User: The target is the IDEAL domain-containing protein.

Target sequence: MNQEQFLHHPEVLHLRAILVESLYFQKLTHSLFDDILMNVDKIYKDRDRLIEFIKKEQLLGDYERFLQLKELEE

Starting minibinder sequence: SPEDDALRRGLIAVLRILVRQLELFAIVFQDDERLSREISDMIRELREAVDDGERRPGDASIRRMADVGRRAKALQERLAARLLA

Co-folded model of the target and the binder:
């Protein structure tokens, strides 16, 4: 790093040092985010399976009605 | 549901912290045009996802915040690695 670059950005160098010191806080934030996501993924995985099961039951019901109507045509 | 509301609030709080952290990265990396644009785009996406979570609470907004948050976390990890290199 040349001296002109160093002298032209004193606030950036200060913010860079603060940012480096804050990387531990970033790790804590990511850990909290991961914990929240684990709960989200568990809850919505269970809900997605339930929704797909309900859709399957509705489709089977529709198919059964179709077969009943076809018998009446004959 | 009260359980979904707790997850929503937690995601909103965490995503707001991610925005503040990215704002510092944007200043530090301001001379890199491509990276600065990537950071700015992520901040916009995070703010939109947070706004969605506040205005339209529900499964869709929670999933959106989770998805955007994952991408923001990955970007921050890349930025931290570059900062320390």
């Amino acid at each position: 790093m040349n001296q002109e670059q160093f002298l032209h950005h004193p606030e950036v160098l200060h913010l860079r040092a603060i940012l480096v010191e804050s990387l531990y806080f970033q790790k804590l934030t990511h850990s909290l985010f991961d914990d929240i996501l684990m709960n989200v993924d568990k809850i919505y995985k269970d809900r997605d399976r339930l929704i797909e099961f309900i859709k399957k039951e509705q489709l089977l019901g529709d198919y059964e009605r179709f077969l009943q109507l076809k018998e009446l045509e004959e | 549901s009260p359980e979904d509301d707790a997850l929503r609030r937690g995601l909103i709080a965490v995503l707001r912290i991610l925005v503040r952290q990215l704002e510092l990265f944007a200043i530090v990396f301001q001379d890199d045009e491509r990276l600065s644009r990537e950071i700015s785009d992520m901040i916009r996406e995070l703010r939109e996802a947070v706004d969605d979570g506040e205005r339209r609470p529900g499964d869709a907004s929670i999933r959106r915040m989770a998805d955007v948050g994952r991408r923001a976390k990955a970007l921050q990890e890349r930025l931290a690695a570059r900062l320390l290199a």

All structures and binding effects here are computed, and none has been tested by experiment.

In the first trial, what does the binder substitution D59W do?

Reply: Computed binding goes down. On binder helix 3, D59 forms a salt bridge with target R47 and both hydrogen-bonds to and rests against target Y44. Tryptophan lies against target I43, Y44 and R47 but makes neither polar link, and binder R63 loses its salt bridge to target D48. The added surface apparently cannot replace the charge pairing, so the starting design remains the reference.

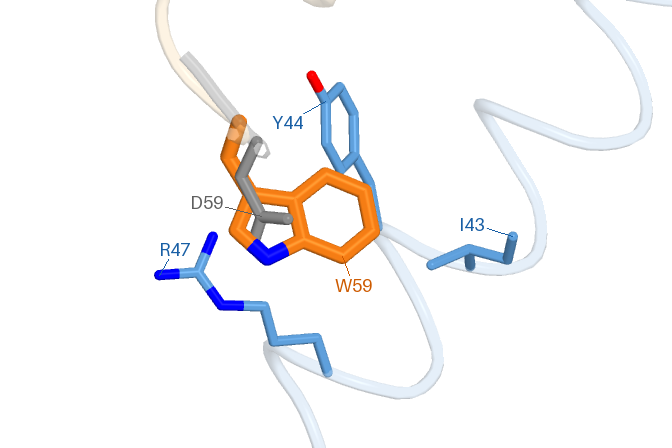
Binder D59W beside target I43, Y44 and R47, with the old side chain in gray, the new one in orange and target residues in blue. These views use one predicted model apiece and draw its polar contacts as dashes; only those that persist from model to model count as bonds in the text.

User: What about G10A, on helix 1?

Reply: Predicted binding stays about the same. Glycine only grazes target I36, whereas alanine's methyl group sits against it, and binder V14 now reaches I36 too. This small gain in nonpolar contact brings no clear benefit, and G10 stays.

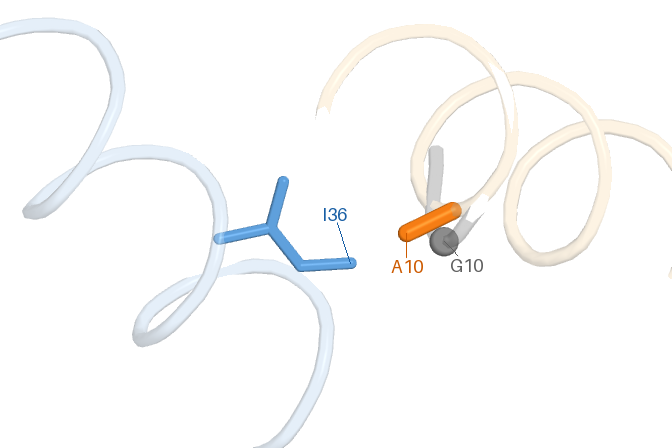
Binder G10A with target I36.

User: How does the charge reversal R63D fare?

Reply: By the model, the design is about as likely to bind. This helix 3 position trades its salt bridge to target D48 and its packing against target Y44 for a hydrogen bond to Y44. Elsewhere, the binder gains contacts with target F33 and L37 but loses others with Y44 and a salt bridge to target D41. The gains may offset the losses, and the reference keeps R63.

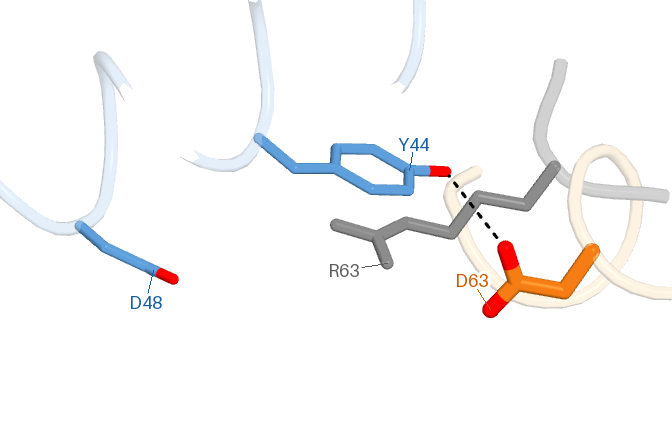
Binder R63D near target Y44 and D48.

User: What happens with R70V, further along helix 3?

Reply: Computed binding holds level. Arginine lies against target F33 and L37 and pairs with target D41, while valine keeps only F33. Binder Q30 also picks up a contact with target F6. The salt bridge seems dispensable here, but valine offers no advantage and is not kept.

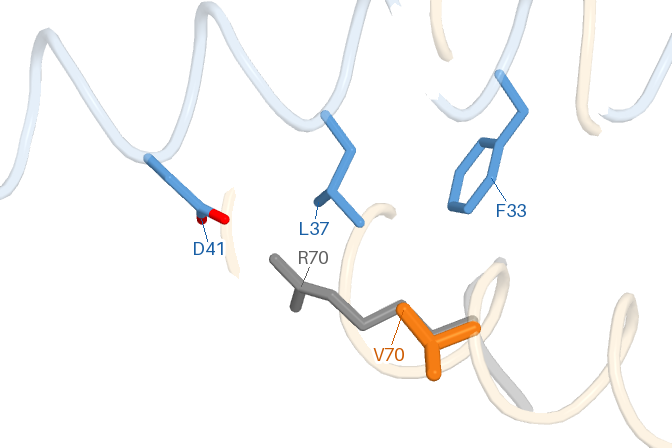
Binder R70V with target F33, L37 and D41.

User: And E3M together with D59E?

Reply: This design is predicted to bind more tightly. On helix 1, E3 has no lasting target contact, whereas methionine reaches the nonpolar side chain of target I43. E59 keeps the salt bridge to target R47 and the packing against target Y44, though not the hydrogen bond. Binder D4 loses its pairing with R47, and binder R63 leaves target Y44 and D48 and sits near the like charge of R47.

The new hydrophobic contact may outweigh these costs, but the trial cannot separate the two substitutions. Both enter the reference.

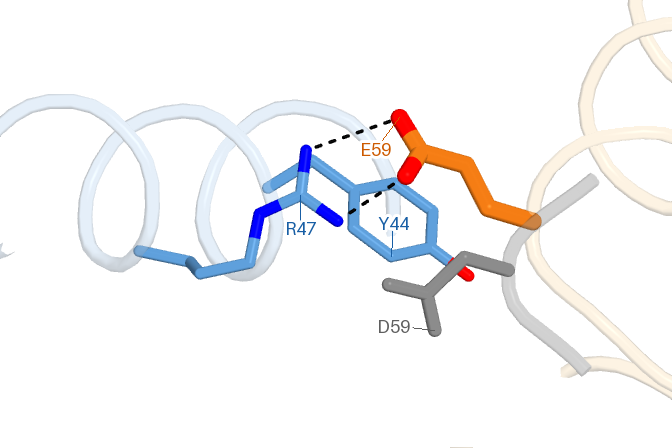
Binder D59E beside target Y44 and R47.

User: What comes of pairing L7M with E77L?

Reply: There is little change in predicted binding. On helix 1, methionine covers target N39, V40 and I43 just as leucine does. On helix 3, L77 settles against target H30, which glutamate only brushes. The interface is much the same, and neither substitution is retained.

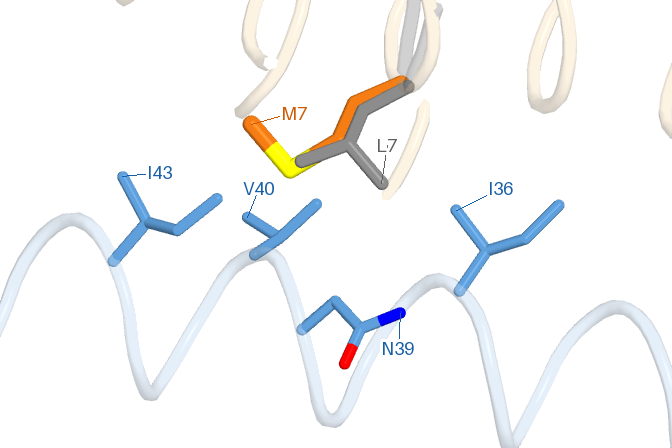
Binder L7M among target I36, N39, V40 and I43.

User: How does R70L compare with the reference?

Reply: The two are about even in computed binding. Leucine preserves the contacts with target F33 and L37 and gives up the salt bridge to target D41, while binder R63 no longer sits close to target R47. Together with R70V, this suggests that a nonpolar contact is enough at this position. R70 stays.

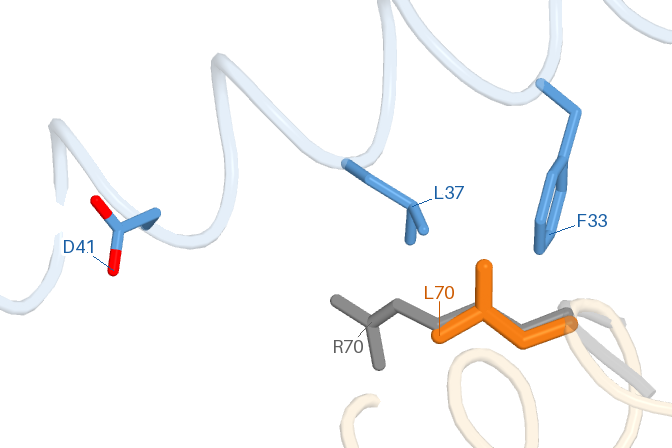
Binder R70L with target F33, L37 and D41.

User: What does Q21L do on helix 1?

Reply: Modeled binding is essentially unchanged. Leucine still touches target Q26 but cannot make glutamine's hydrogen bond to target T29. Helix 3 of the binder gains contacts with target Q26, H30 and F33 and loses one with target L23, which may even things out. The reference keeps Q21.

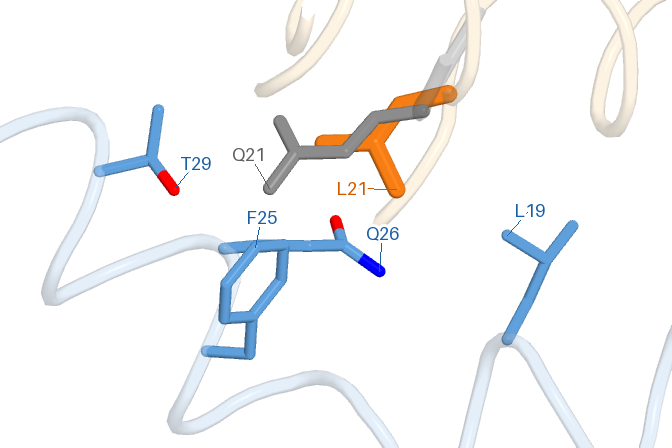
Binder Q21L among target L19, F25, Q26 and T29.

User: What about E59H combined with L83M?

Reply: Computed binding goes down sharply. Both sites are on helix 3. Histidine stays against target Y44 but loses the salt bridge to target R47. Methionine reproduces leucine's contacts with target R16, L19 and V20, including the backbone hydrogen bond to R16. Binder L7 and A80 also lose touch with target I43 and L23, respectively.

Since D59W also removes the acid and weakens predicted binding, the lost charge is the likelier cause, although L83M may contribute. Neither is kept.

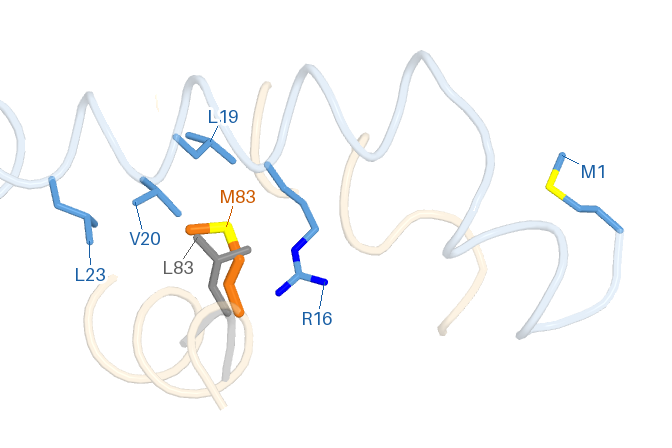
Binder L83M near target R16, L19, V20 and L23.

User: Does E77D make a difference?

Reply: Predicted binding hardly moves. Both acids only skim target Q26 and H30, so shortening the side chain seems to have little to disturb. E77 remains.

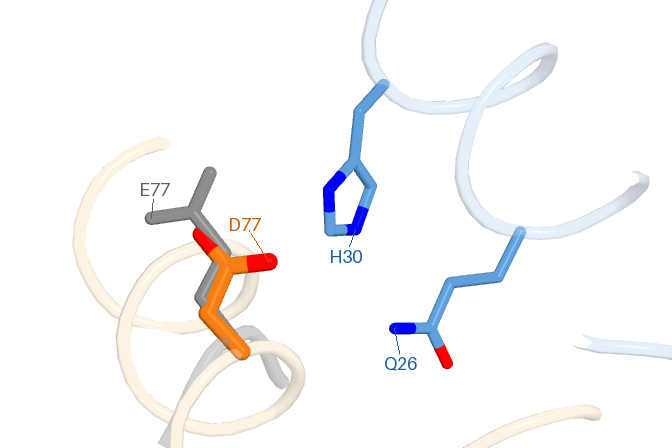
Binder E77D with target Q26 and H30.

User: What is the effect of L18W, on helix 1?

Reply: The design is more likely to bind, by the model. Leucine scarcely reaches target T29 and H30. Tryptophan lies against both, extends to target F33 and hydrogen-bonds to T29. Its large ring, which carries a hydrogen-bond donor, plausibly suits this partly polar, partly aromatic patch.

Binder I17 and Q21 give up their contacts with T29, and Q21 gains a hydrogen bond to target S22. Binder D4 also bonds to target Y44, and binder L7 reaches target I36. W18 joins the reference.

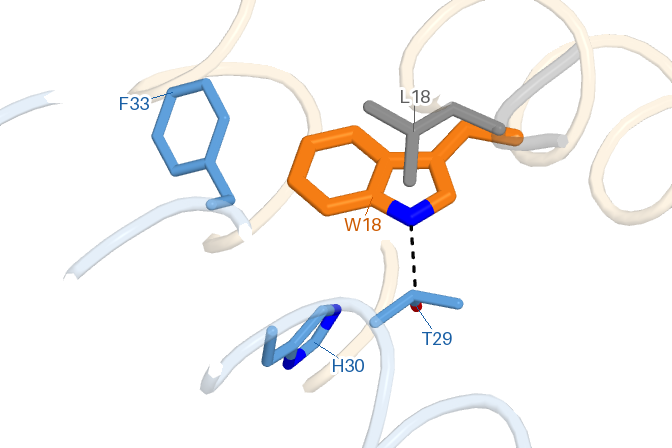
Binder L18W beside target T29, H30 and F33.

User: How do V28I and Q76V fare together?

Reply: The variant is predicted to bind more weakly. On helix 1, V28 rests against target L15 and L19, whereas the larger isoleucine contacts target R16 instead. On helix 3, V76 cannot make glutamine's hydrogen bond to target H30. Binder E77 picks up a bond to H30 and binder I17 regains target T29, but hydrogen bonds to target S22 and Y44 disappear.

Either the altered hydrophobic fit or the lost polar links could be responsible. The reference keeps V28 and Q76.

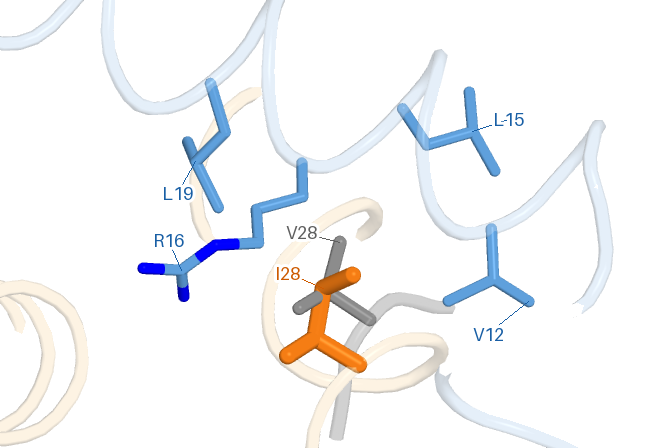
Binder V28I among target V12, L15, R16 and L19.

User: What about D31L, in the loop after helix 1?

Reply: Computed binding goes up. Aspartate touches only target Q3. Leucine keeps that contact, adds a backbone hydrogen bond to Q3 and meets the ring of target F6. Binder V28 and F29 also engage Q3, and binder L24 reaches target L15. A nonpolar side chain probably suits F6 better than a charge does, and may help seat the loop against the start of the target chain. L31 is carried into the reference.

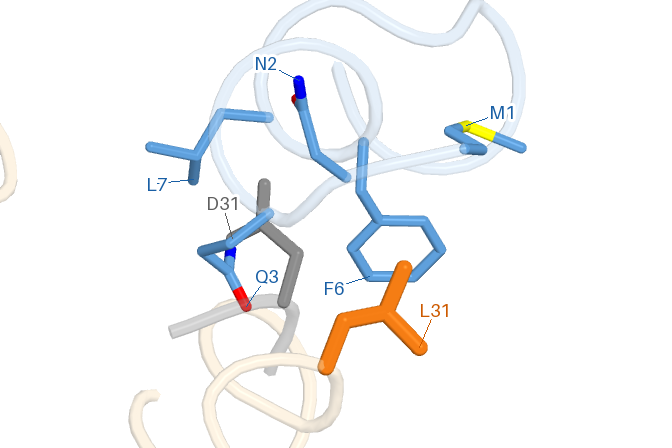
Binder D31L near target M1, N2, Q3, F6 and L7.

User: With W18 and L31 in place, what does Q21L do?

Reply: Once again, predicted binding is about the same. Here glutamine hydrogen-bonds to target S22 and Q26, while leucine makes only glancing contact with them and with target L19. Binder Q76 gains packing against target H30, but polar links to target Y44 and D41 are lost. The contacts do not explain why these losses cost so little. Q21 stays.

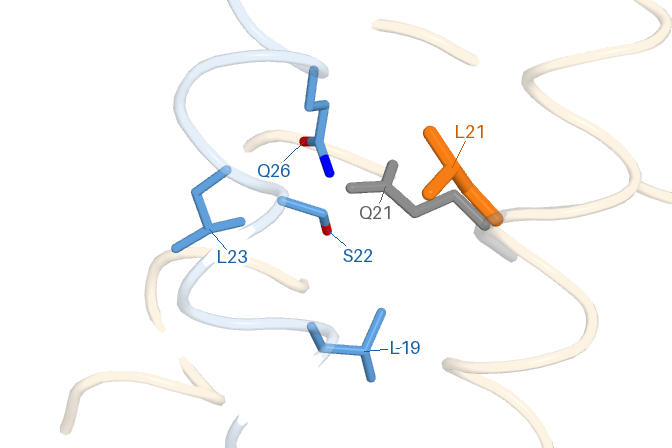
Binder Q21L among target L19, S22, L23 and Q26.

User: And Q30M, in the loop?

Reply: The model finds it about as likely to bind as the reference. Glutamine and methionine are similar in length and both lean on target F6, so the change in polarity seems to matter little. It is not adopted.

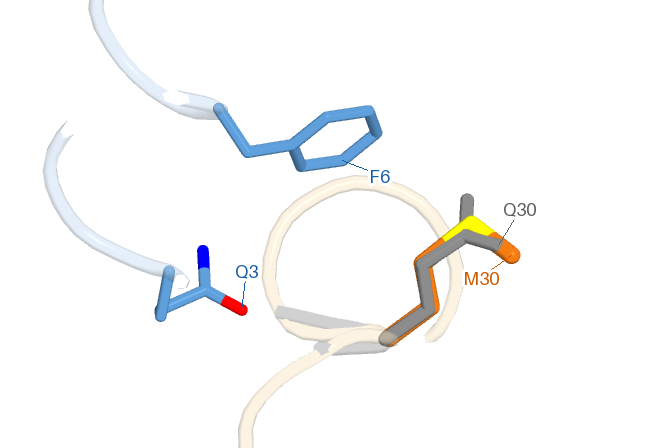
Binder Q30M with target Q3 and F6.

User: What happens with D4N, early in helix 1?

Reply: Computed binding remains steady. Aspartate's hydrogen bond to target Y44 is lost, leaving asparagine in only faint contact with target I43 and Y44. Binder L24 also slips off target L15. That hydrogen bond appears to contribute little, and the reference is unchanged.

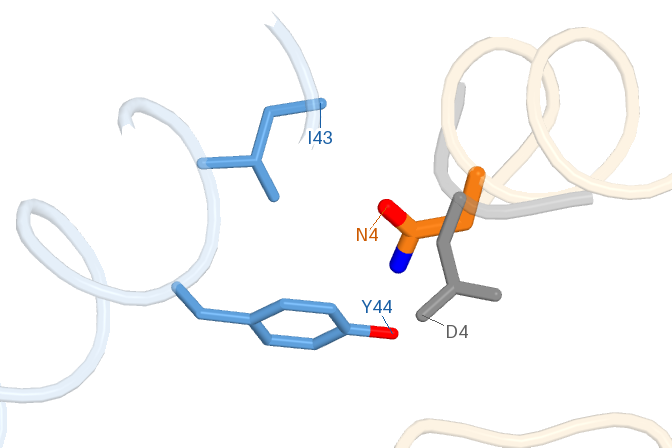
Binder D4N near target I43 and Y44.

User: How does I27L fare?

Reply: It leaves predicted binding about where it is. Both isomers contact target L15 from helix 1, which suggests that this spot tolerates either branching pattern. I27 is retained.

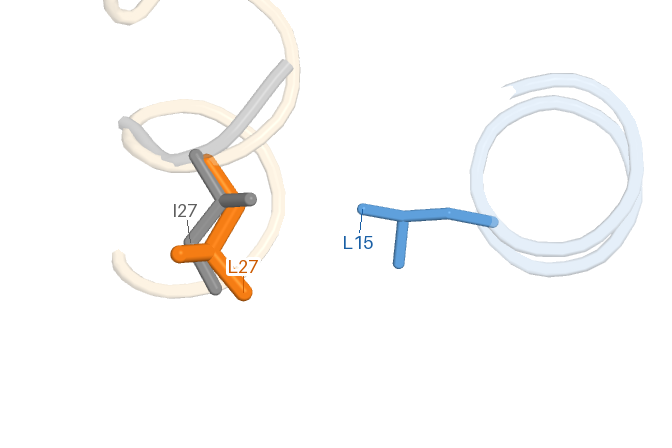
Binder I27L with target L15.

User: What do D4E and E59D do together?

Reply: Modeled binding shows no clear change. E4 keeps the hydrogen bond to target Y44 and adds a salt bridge to target R47. D59 preserves its position's R47 salt bridge and Y44 packing and adds a hydrogen bond to Y44, while binder R63 loses its pairing with target D41. Either acid seems workable at position 59, at least in this combination, and neither substitution is taken forward.

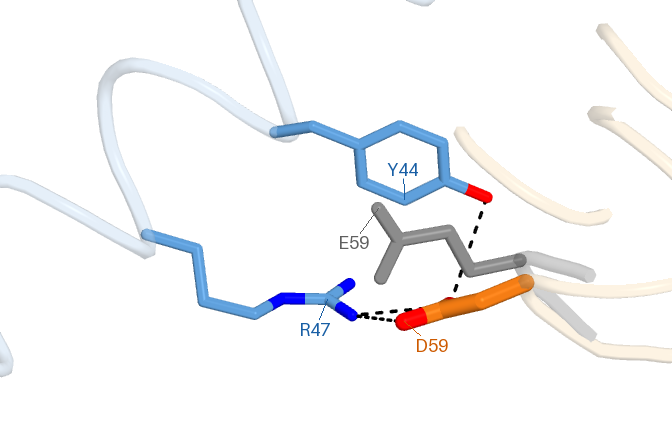
Binder E59D beside target Y44 and R47.

User: Which design is best overall?

Reply: The reference carrying E3M, L18W, D31L and D59E ranks highest. It is predicted to bind far more tightly than the starting design, and its interface is modeled with confidence.

Its sequence is: SPMDDALRRGLIAVLRIWVRQLELFAIVFQLDERLSREISDMIRELREAVDDGERRPGEASIRRMADVGRRAKALQERLAARLLA

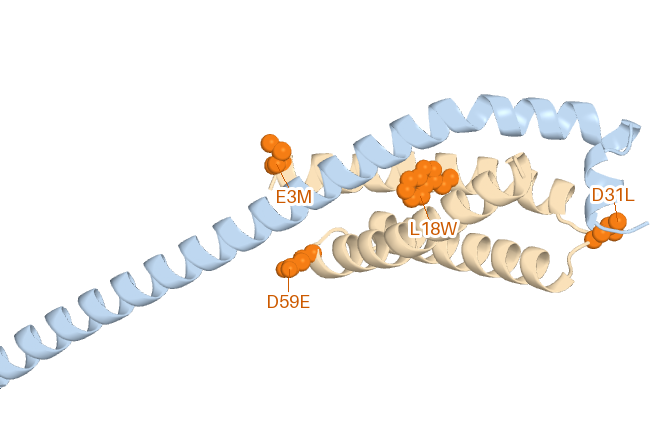
The whole final complex, with the target in pale blue, the binder in pale orange and the side chains that differ from the start as orange spheres.

User: What does this target want from a binder?

Reply: The predictions favor a long, mostly nonpolar face built from two helices. On helix 1, binder M3, L7, L11 and V14 cover the target from I43 back to L32, while binder L24, F25, I27 and V28 gather around target L15 and L19. On helix 3, binder I62 meets target V40 and Y44, and binder A80, L83 and L84 cover target L19, V20 and L23. Several of these positions are never varied, so their roles rest on modeled contacts alone.

The clearest single gains in computed binding come from tryptophan at binder position 18, against target T29, H30 and F33, and leucine at position 31, against target Q3 and F6. The predictions also favor an acid at position 59, facing target R47. Binder positions 4, 10, 21, 27, 30, 63, 70 and 77 tolerate the substitutions tried, so an extra contact or salt bridge does not always count.

The predictions argue against replacing the acid at position 59 with tryptophan or, less certainly, histidine. They also disfavor combining V28I with Q76V, preferring a compact valine against the target's leucines and a hydrogen-bonding glutamine beside target H30.